# Designing a minibinder against Mediator subunit 22

The target was Mediator of RNA polymerase II transcription subunit 22.

Target sequence: MSQQHVLPQSKETLLQSYNKRLKDDIKSVMDNFTEIIKTAKIEEETQVSRATQGKQDNYEMHVRAANIVRAGESLMKLVSDLKQLLILSDFPSVNEAIKQLNQQLRSLQEECDKKLTALRDEISMDFYELEEEYYSSRYK

Starting binder sequence: SSDIDEILDLLDEIKDAFQSDDDDDDEVDLLIKFVSVFSKFLVRAIDDDGISPHVKRVLAKIKAVFGRVPDDLSDLFQHFIHHH

All structures and binding effects described here were computed rather than measured, and they may be mistaken.

Round 1. Following I4E and D72F, the binder was predicted to bind less tightly than the starting design. Binder I4, in helix 1, had rested against target K41, while D72 sat in a loop without a regular partner. The variant could not be placed reliably, so neither the new charge nor the new aromatic ring could be singled out as the cause.

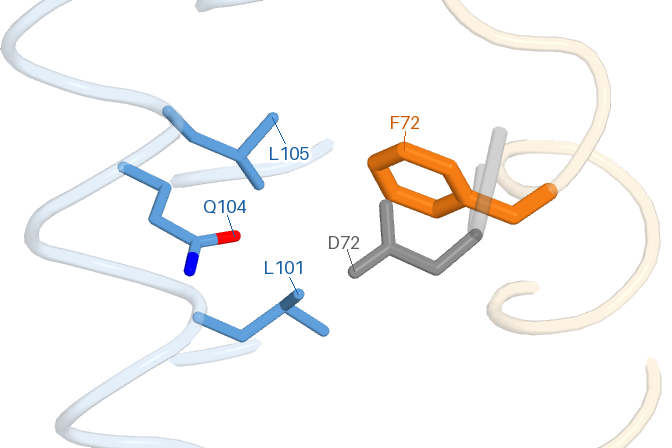
D72F laid onto the earlier pose, with the old side chain gray, the new one orange and target L101, Q104 and L105 blue. Only one of the repeated predictions is pictured each time, with dashes for its possible hydrogen bonds; a bond that most other predictions lack is treated as absent in the text.

Round 2. The change was I81V, and predicted affinity worsened. Binder I81, in helix 4, had no lasting contact with the target, yet shortening it left the pose uncertain. The contacts did not explain this, though the isoleucine may have supported the binder's own fold.

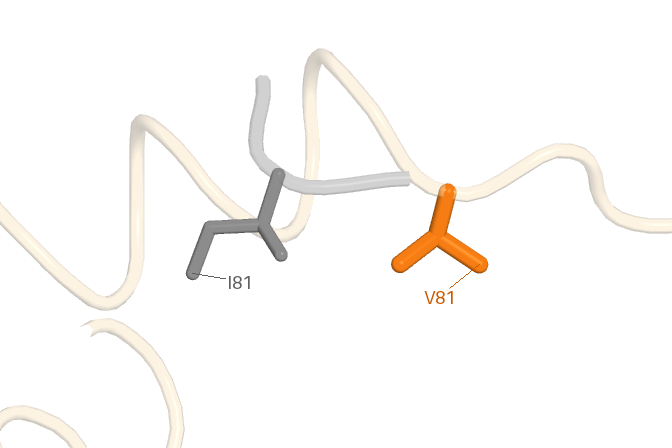
I81V laid onto the earlier pose, with no target residue near enough to draw.

Round 3. Modelled binding after L11A improved. The leucine in helix 1 had lain against target F33 and T34, whereas the alanine met M30. Binder I7 now reached target F33, and binder F18 reached K23. Binder I4 moved from target K41 to I37, which binder L8 left, and the salt bridge from binder D5 to K41 broke. The smaller side chain probably let helix 1 settle differently. This became the current lead.

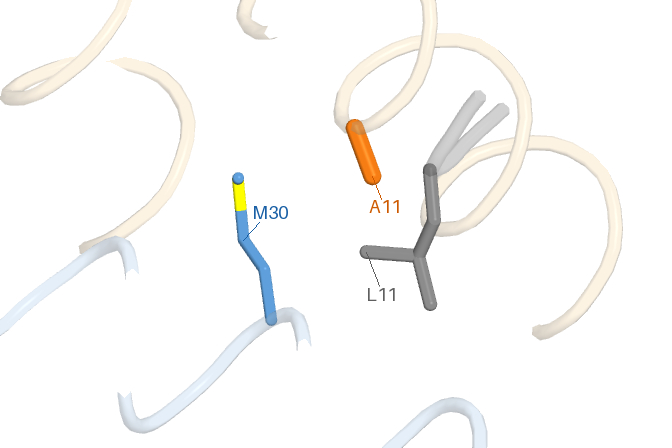
L11A beside target M30, with the old binder laid onto the new pose.

Round 4. With D24G and H79K, the binder was expected to hold the target less tightly than the current lead. Binder H79, in helix 4, had touched target L86, and the lysine did not. Position 24 had no steady partner before or after, but glycine could have loosened helix 2, where binder V35 lost target I26. Either change might have been responsible.

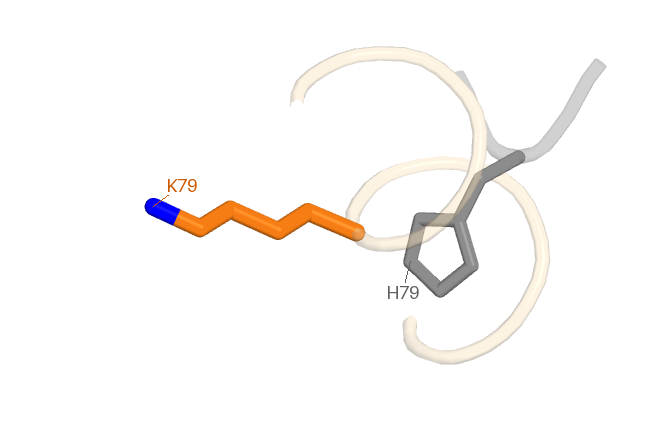
H79K, with the old binder laid onto the new pose and no target residue in drawing range.

Round 5. Next came F34L and K61P, and predicted affinity fell sharply. Binder F34, in helix 2, had covered target I26, V29 and M30, while binder K61, in helix 3, had hydrogen-bonded to target H62. No dependable pose emerged. Leucine offers less surface to that hydrophobic patch, and proline cannot replace lysine's hydrogen bond, so both were plausible causes.

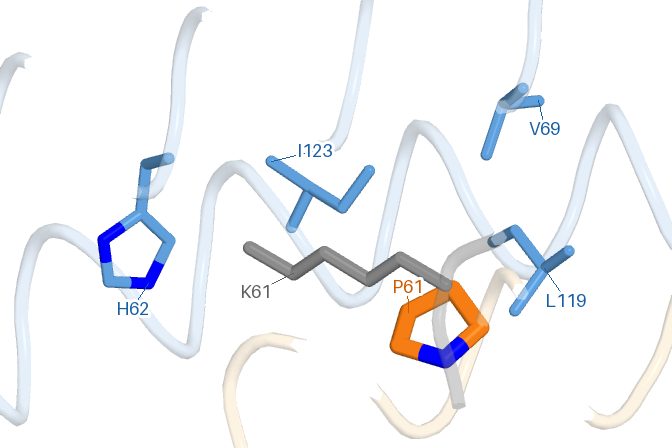
K61P with target H62, V69, L119 and I123.

Round 6. Computed binding after L31E deteriorated. The glutamate in helix 2 kept the leucine's neighbours, target L22, K23 and I26. Elsewhere, binder I4 lost target I37 and binder V35 lost I26, while binder R57 gained a salt bridge to target E122. A charge may have suited this partly hydrophobic spot less well in this particular sequence, but the local contacts gave no clear explanation.

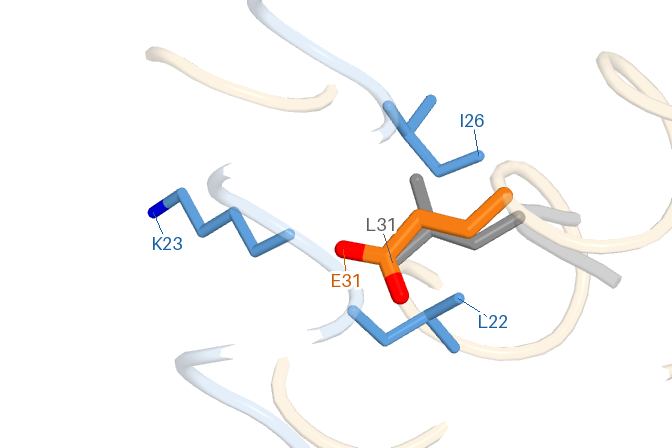
L31E with target L22, K23 and I26.

Round 7. Following A11D and L76F, the binder was predicted to bind far less tightly. Binder A11 had sat against target M30, and binder L76, in helix 4, against K83. The variant had no trustworthy pose. Aspartate may have been costly to bury beside methionine, or phenylalanine too bulky for its site, but the two effects could not be separated.

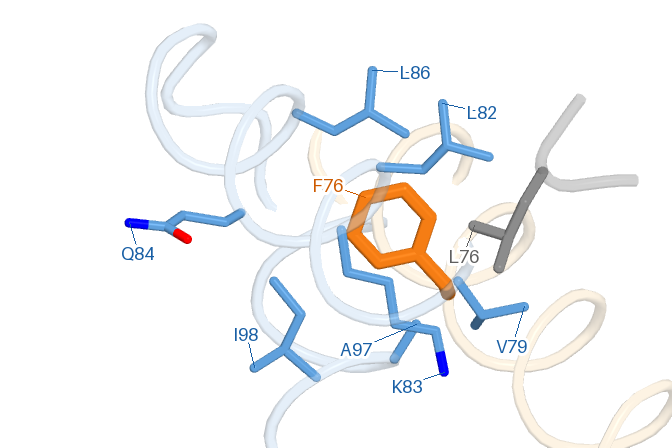
L76F laid onto the earlier pose, with target V79, L82, K83, Q84, L86, A97 and I98.

Round 8. This round paired I7V with L8A, and predicted affinity worsened greatly. Binder I7 had leaned on target F33, while binder L8 only grazed T34. With both shortened, the binder's placement became uncertain. Helix 1 may have lost too much hydrophobic surface at once.

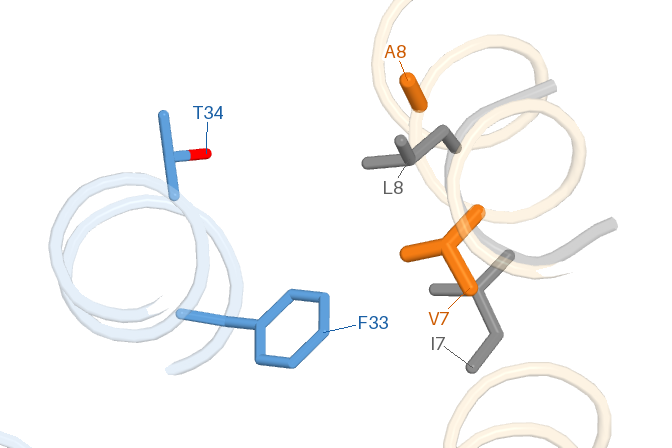
I7V and L8A with target F33 and T34.

Round 9. Modelled binding after E27L and V69I improved. Binder position 27, in helix 2, gave up its salt bridge to target K23 but stayed against that residue, whose long aliphatic stem can suit leucine. In the binder's loop, I69 brushed target G72 and M76 as lightly as valine had. Binder F18, V65 and F66 picked up target K27, G72 and I68, respectively, suggesting a closer overall fit that could not be assigned to either change. Both were carried into the current lead.

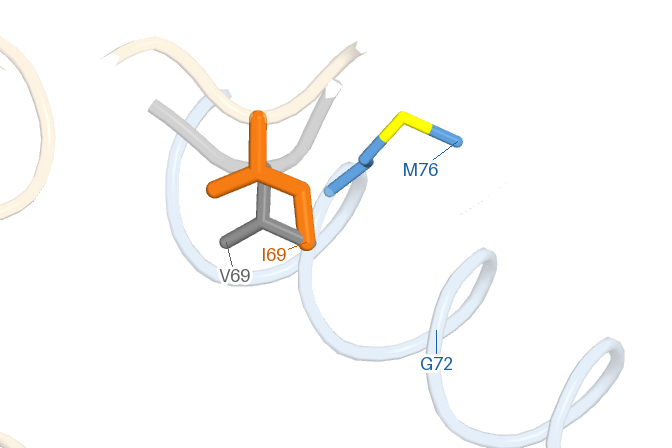
V69I with target G72 and M76.

Round 10. With K15P and D24K, the binder was expected to bind about as tightly as the current lead. Binder position 15 stayed against target M30 but lost its salt bridge to D31, and position 24 lost one it had by now formed with target K23. The pose shifted, returning binder I4 and D5 to target K41 and binder L8 to I37, which perhaps compensated. Neither change was kept.

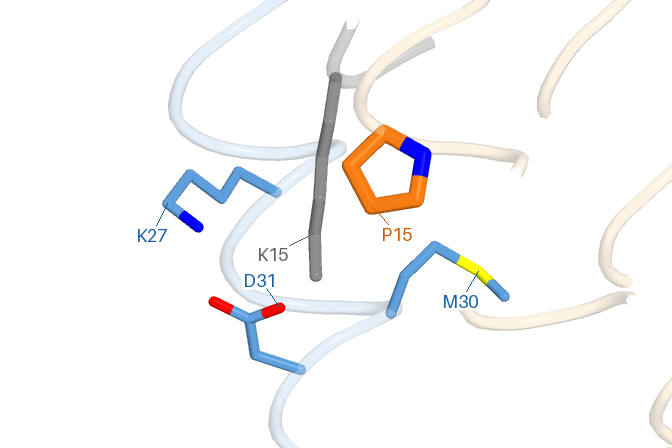
K15P with target K27, M30 and D31, the old binder laid onto the new pose.

Round 11. The changes were L8F and I81E, and predicted affinity dropped steeply. Binder L8 had come to span target F33 and T34, but phenylalanine reached only T34. Position 81 remained off the interface. The binder moved, separating its I4, A11 and F18 from target I37, M30 and K23, respectively. The larger ring may have displaced helix 1, or the glutamate may have unsettled helix 4.

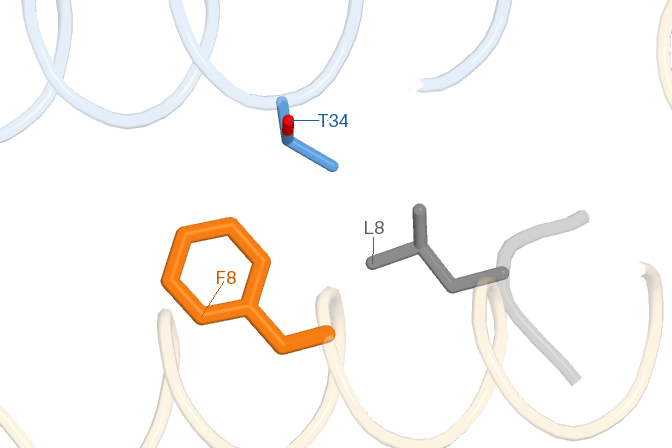
L8F beside target T34, with the old binder laid onto the new pose.

Round 12. Computed binding after L31E and V37R improved. Binder E31 again lay against target L22, K23 and I26, and position 37, also in helix 2, had no steady partner in either form. Binder F18 gained target M30 and binder H54 gained a hydrogen bond to E43, while binder L27 left K23. Since L31E alone had hurt in round 6, the difference presumably came from V37R or from the changes adopted in round 9. The pair joined the current lead.

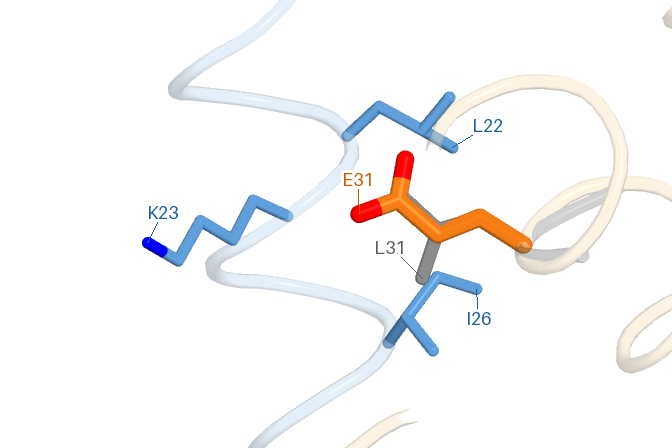
L31E beside target L22, K23 and I26.

Round 13. Following S20E and I62P, the binder was predicted to bind about as well as the current lead, which stayed in place. Binder loop position 20 engaged nothing consistently, before or after. In helix 3, proline kept the isoleucine's contacts with target A65 and I68 and added V69, although binder K61 lost its hydrogen bond to target H62. Proline usually strains a helix, but its nonpolar ring apparently fitted this patch.

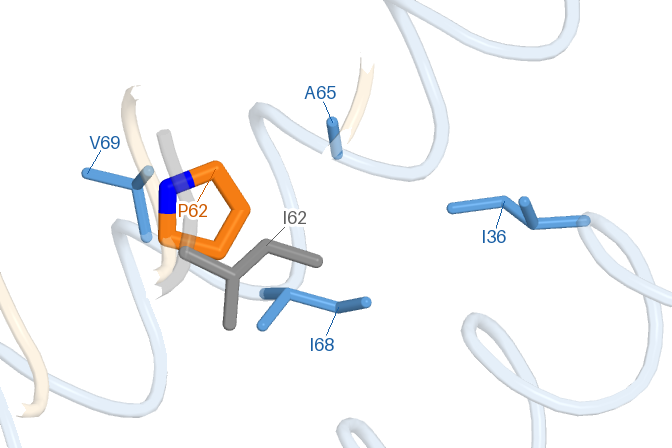
I62P with target I36, A65, I68 and V69.

Round 14. Here F34L came with S52P, and predicted affinity was much worse. The leucine held none of the phenylalanine's contacts with target I26, V29 and M30, while the loop proline only skimmed target A40 and E43. The pose shifted, taking binder L8 off target F33 and binder A11 off M30. Together with round 5, this pointed to a need for the large ring at position 34, although F34L was never tested alone.

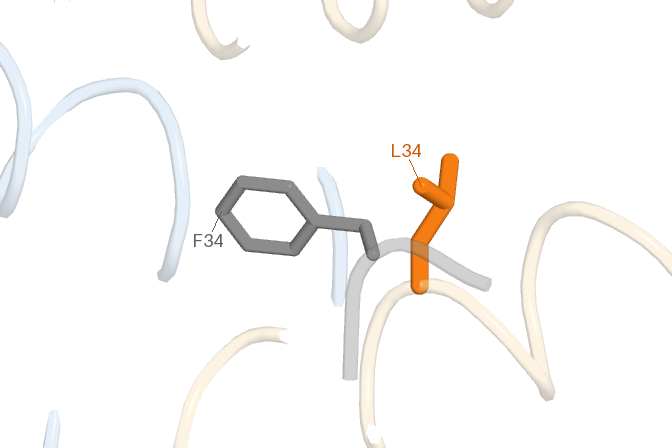
F34L, with the old binder laid onto the new pose and no target residue close enough to show.

Round 15. Modelled binding after D24A and D72E remained comparable. Binder D24 had only a glancing contact with target N19, so alanine gave up little. Binder D72 by now formed a salt bridge with target K83, which glutamate preserved while also resting against the lysine. Keeping the charge probably made the swap tolerable. Binder H54 lost its hydrogen bond to target E43, and the current lead stood.

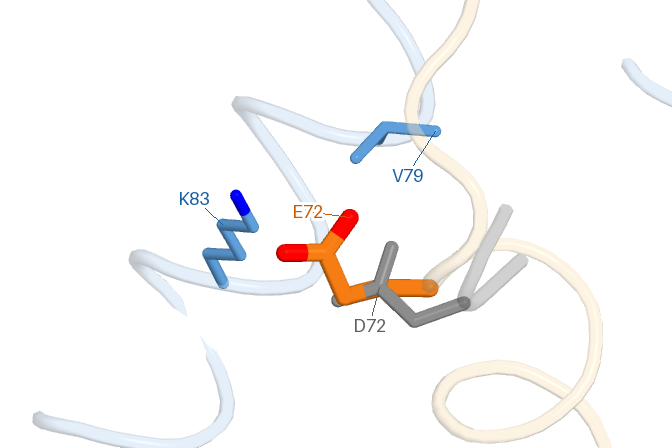
D72E with target V79 and K83.

Round 16. With I7L, the binder was expected to bind about as tightly as the current lead. Leucine met target F33 just as isoleucine had, suggesting that either aliphatic shape could serve against the ring. Binder F34 lost target I26, and binder H54 its bond to E43, at no evident cost. The change was not retained.

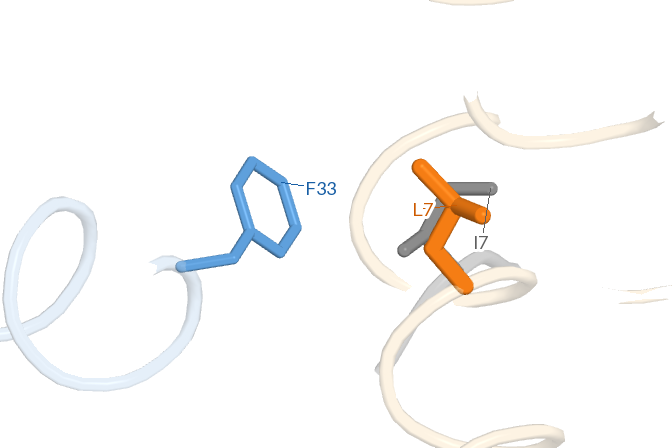
I7L beside target F33, with the old binder laid onto the new pose.

Round 17. This round combined L8I and I62P, and predicted affinity was maintained. Isoleucine kept the contacts with target F33 and T34, as the phenylalanine of round 11 had not. Binder P62 again met target A65, I68 and V69, and target H62 again traded its hydrogen bond with binder K61 for contact with binder V58. Nonpolar coverage seemed to be preserved at both sites, but neither change was adopted.

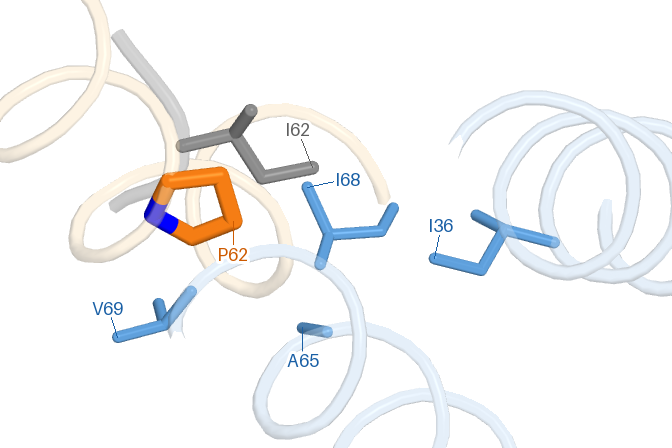
I62P among target I36, A65, I68 and V69.

Round 18. Computed binding after V55A deteriorated severely. Binder V55, in helix 3, had scarcely reached target A40, whereas alanine sat against both A40 and M61. However, binder H54 and K61 lost their hydrogen bonds to target E43 and H62, and binder H79 lost L86. Valine's bulk may have held helix 3 in a position that served the wider interface, so closer local contact was no guarantee of a better design.

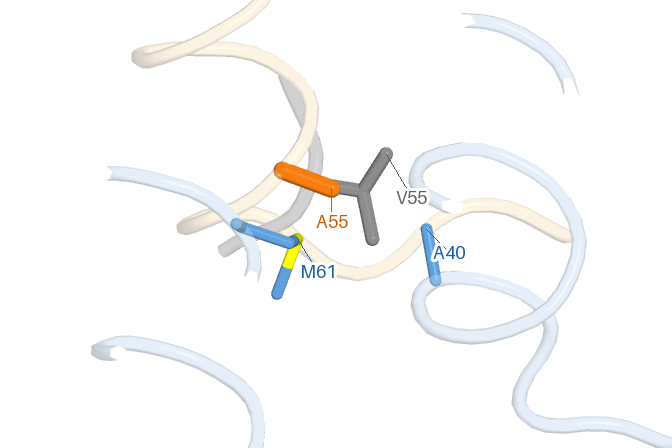
V55A with target A40 and M61, the old binder laid onto the new pose.

The best design was the one from round 12, carrying L11A, E27L, L31E, V37R and V69I. It was predicted to bind far better than the starting design, and its interface was modelled with confidence.

Final sequence: SSDIDEILDLADEIKDAFQSDDDDDDLVDLEIKFVSRFSKFLVRAIDDDGISPHVKRVLAKIKAVFGRIPDDLSDLFQHFIHHH

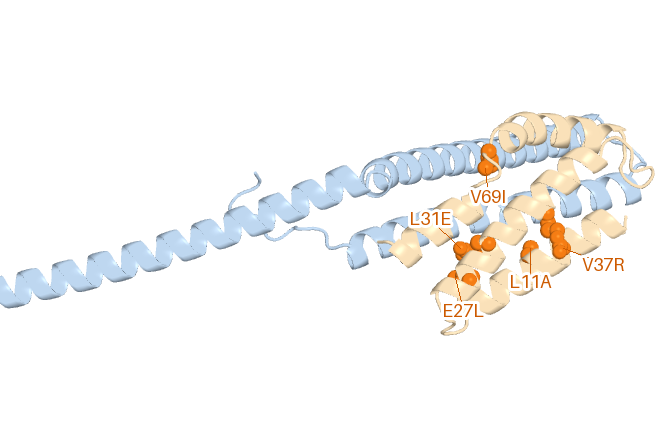
The whole final complex, with the target pale blue, the binder pale orange and the side chains that differ from the start as orange spheres.

The predictions favored broad hydrophobic coverage of the target's helices. Binder F18, F34, F38 and F41 set aromatic rings along the target stretch containing I26, V29, M30 and F33. Binder I62, V65, F66 and I69 covered the target from A65 to M76, while binder L73, L76, F77 and F80 met a patch including target Y18, V79 and L82. In helix 1, the preferred side chains were alanine at position 11, the only change shown to help on its own, and leucine or isoleucine at 7 and 8.

Polar contacts appeared more negotiable. Binder K15 and D72 paired with target D31 and K83, and binder H54 and K61 hydrogen-bonded to target E43 and H62, but all except the K83 bridge were lost in one comparable variant or another. Glutamate at binder position 31 was favored only in the company of L27, R37 and I69.

The predictions argued against shrinking binder V55 or I81, however little they touched the target. With less certainty, because the changes came in pairs, they also argued against replacing the ring at binder position 34, putting a charge at 11, placing an aromatic residue at 8, or shortening 7 and 8 together.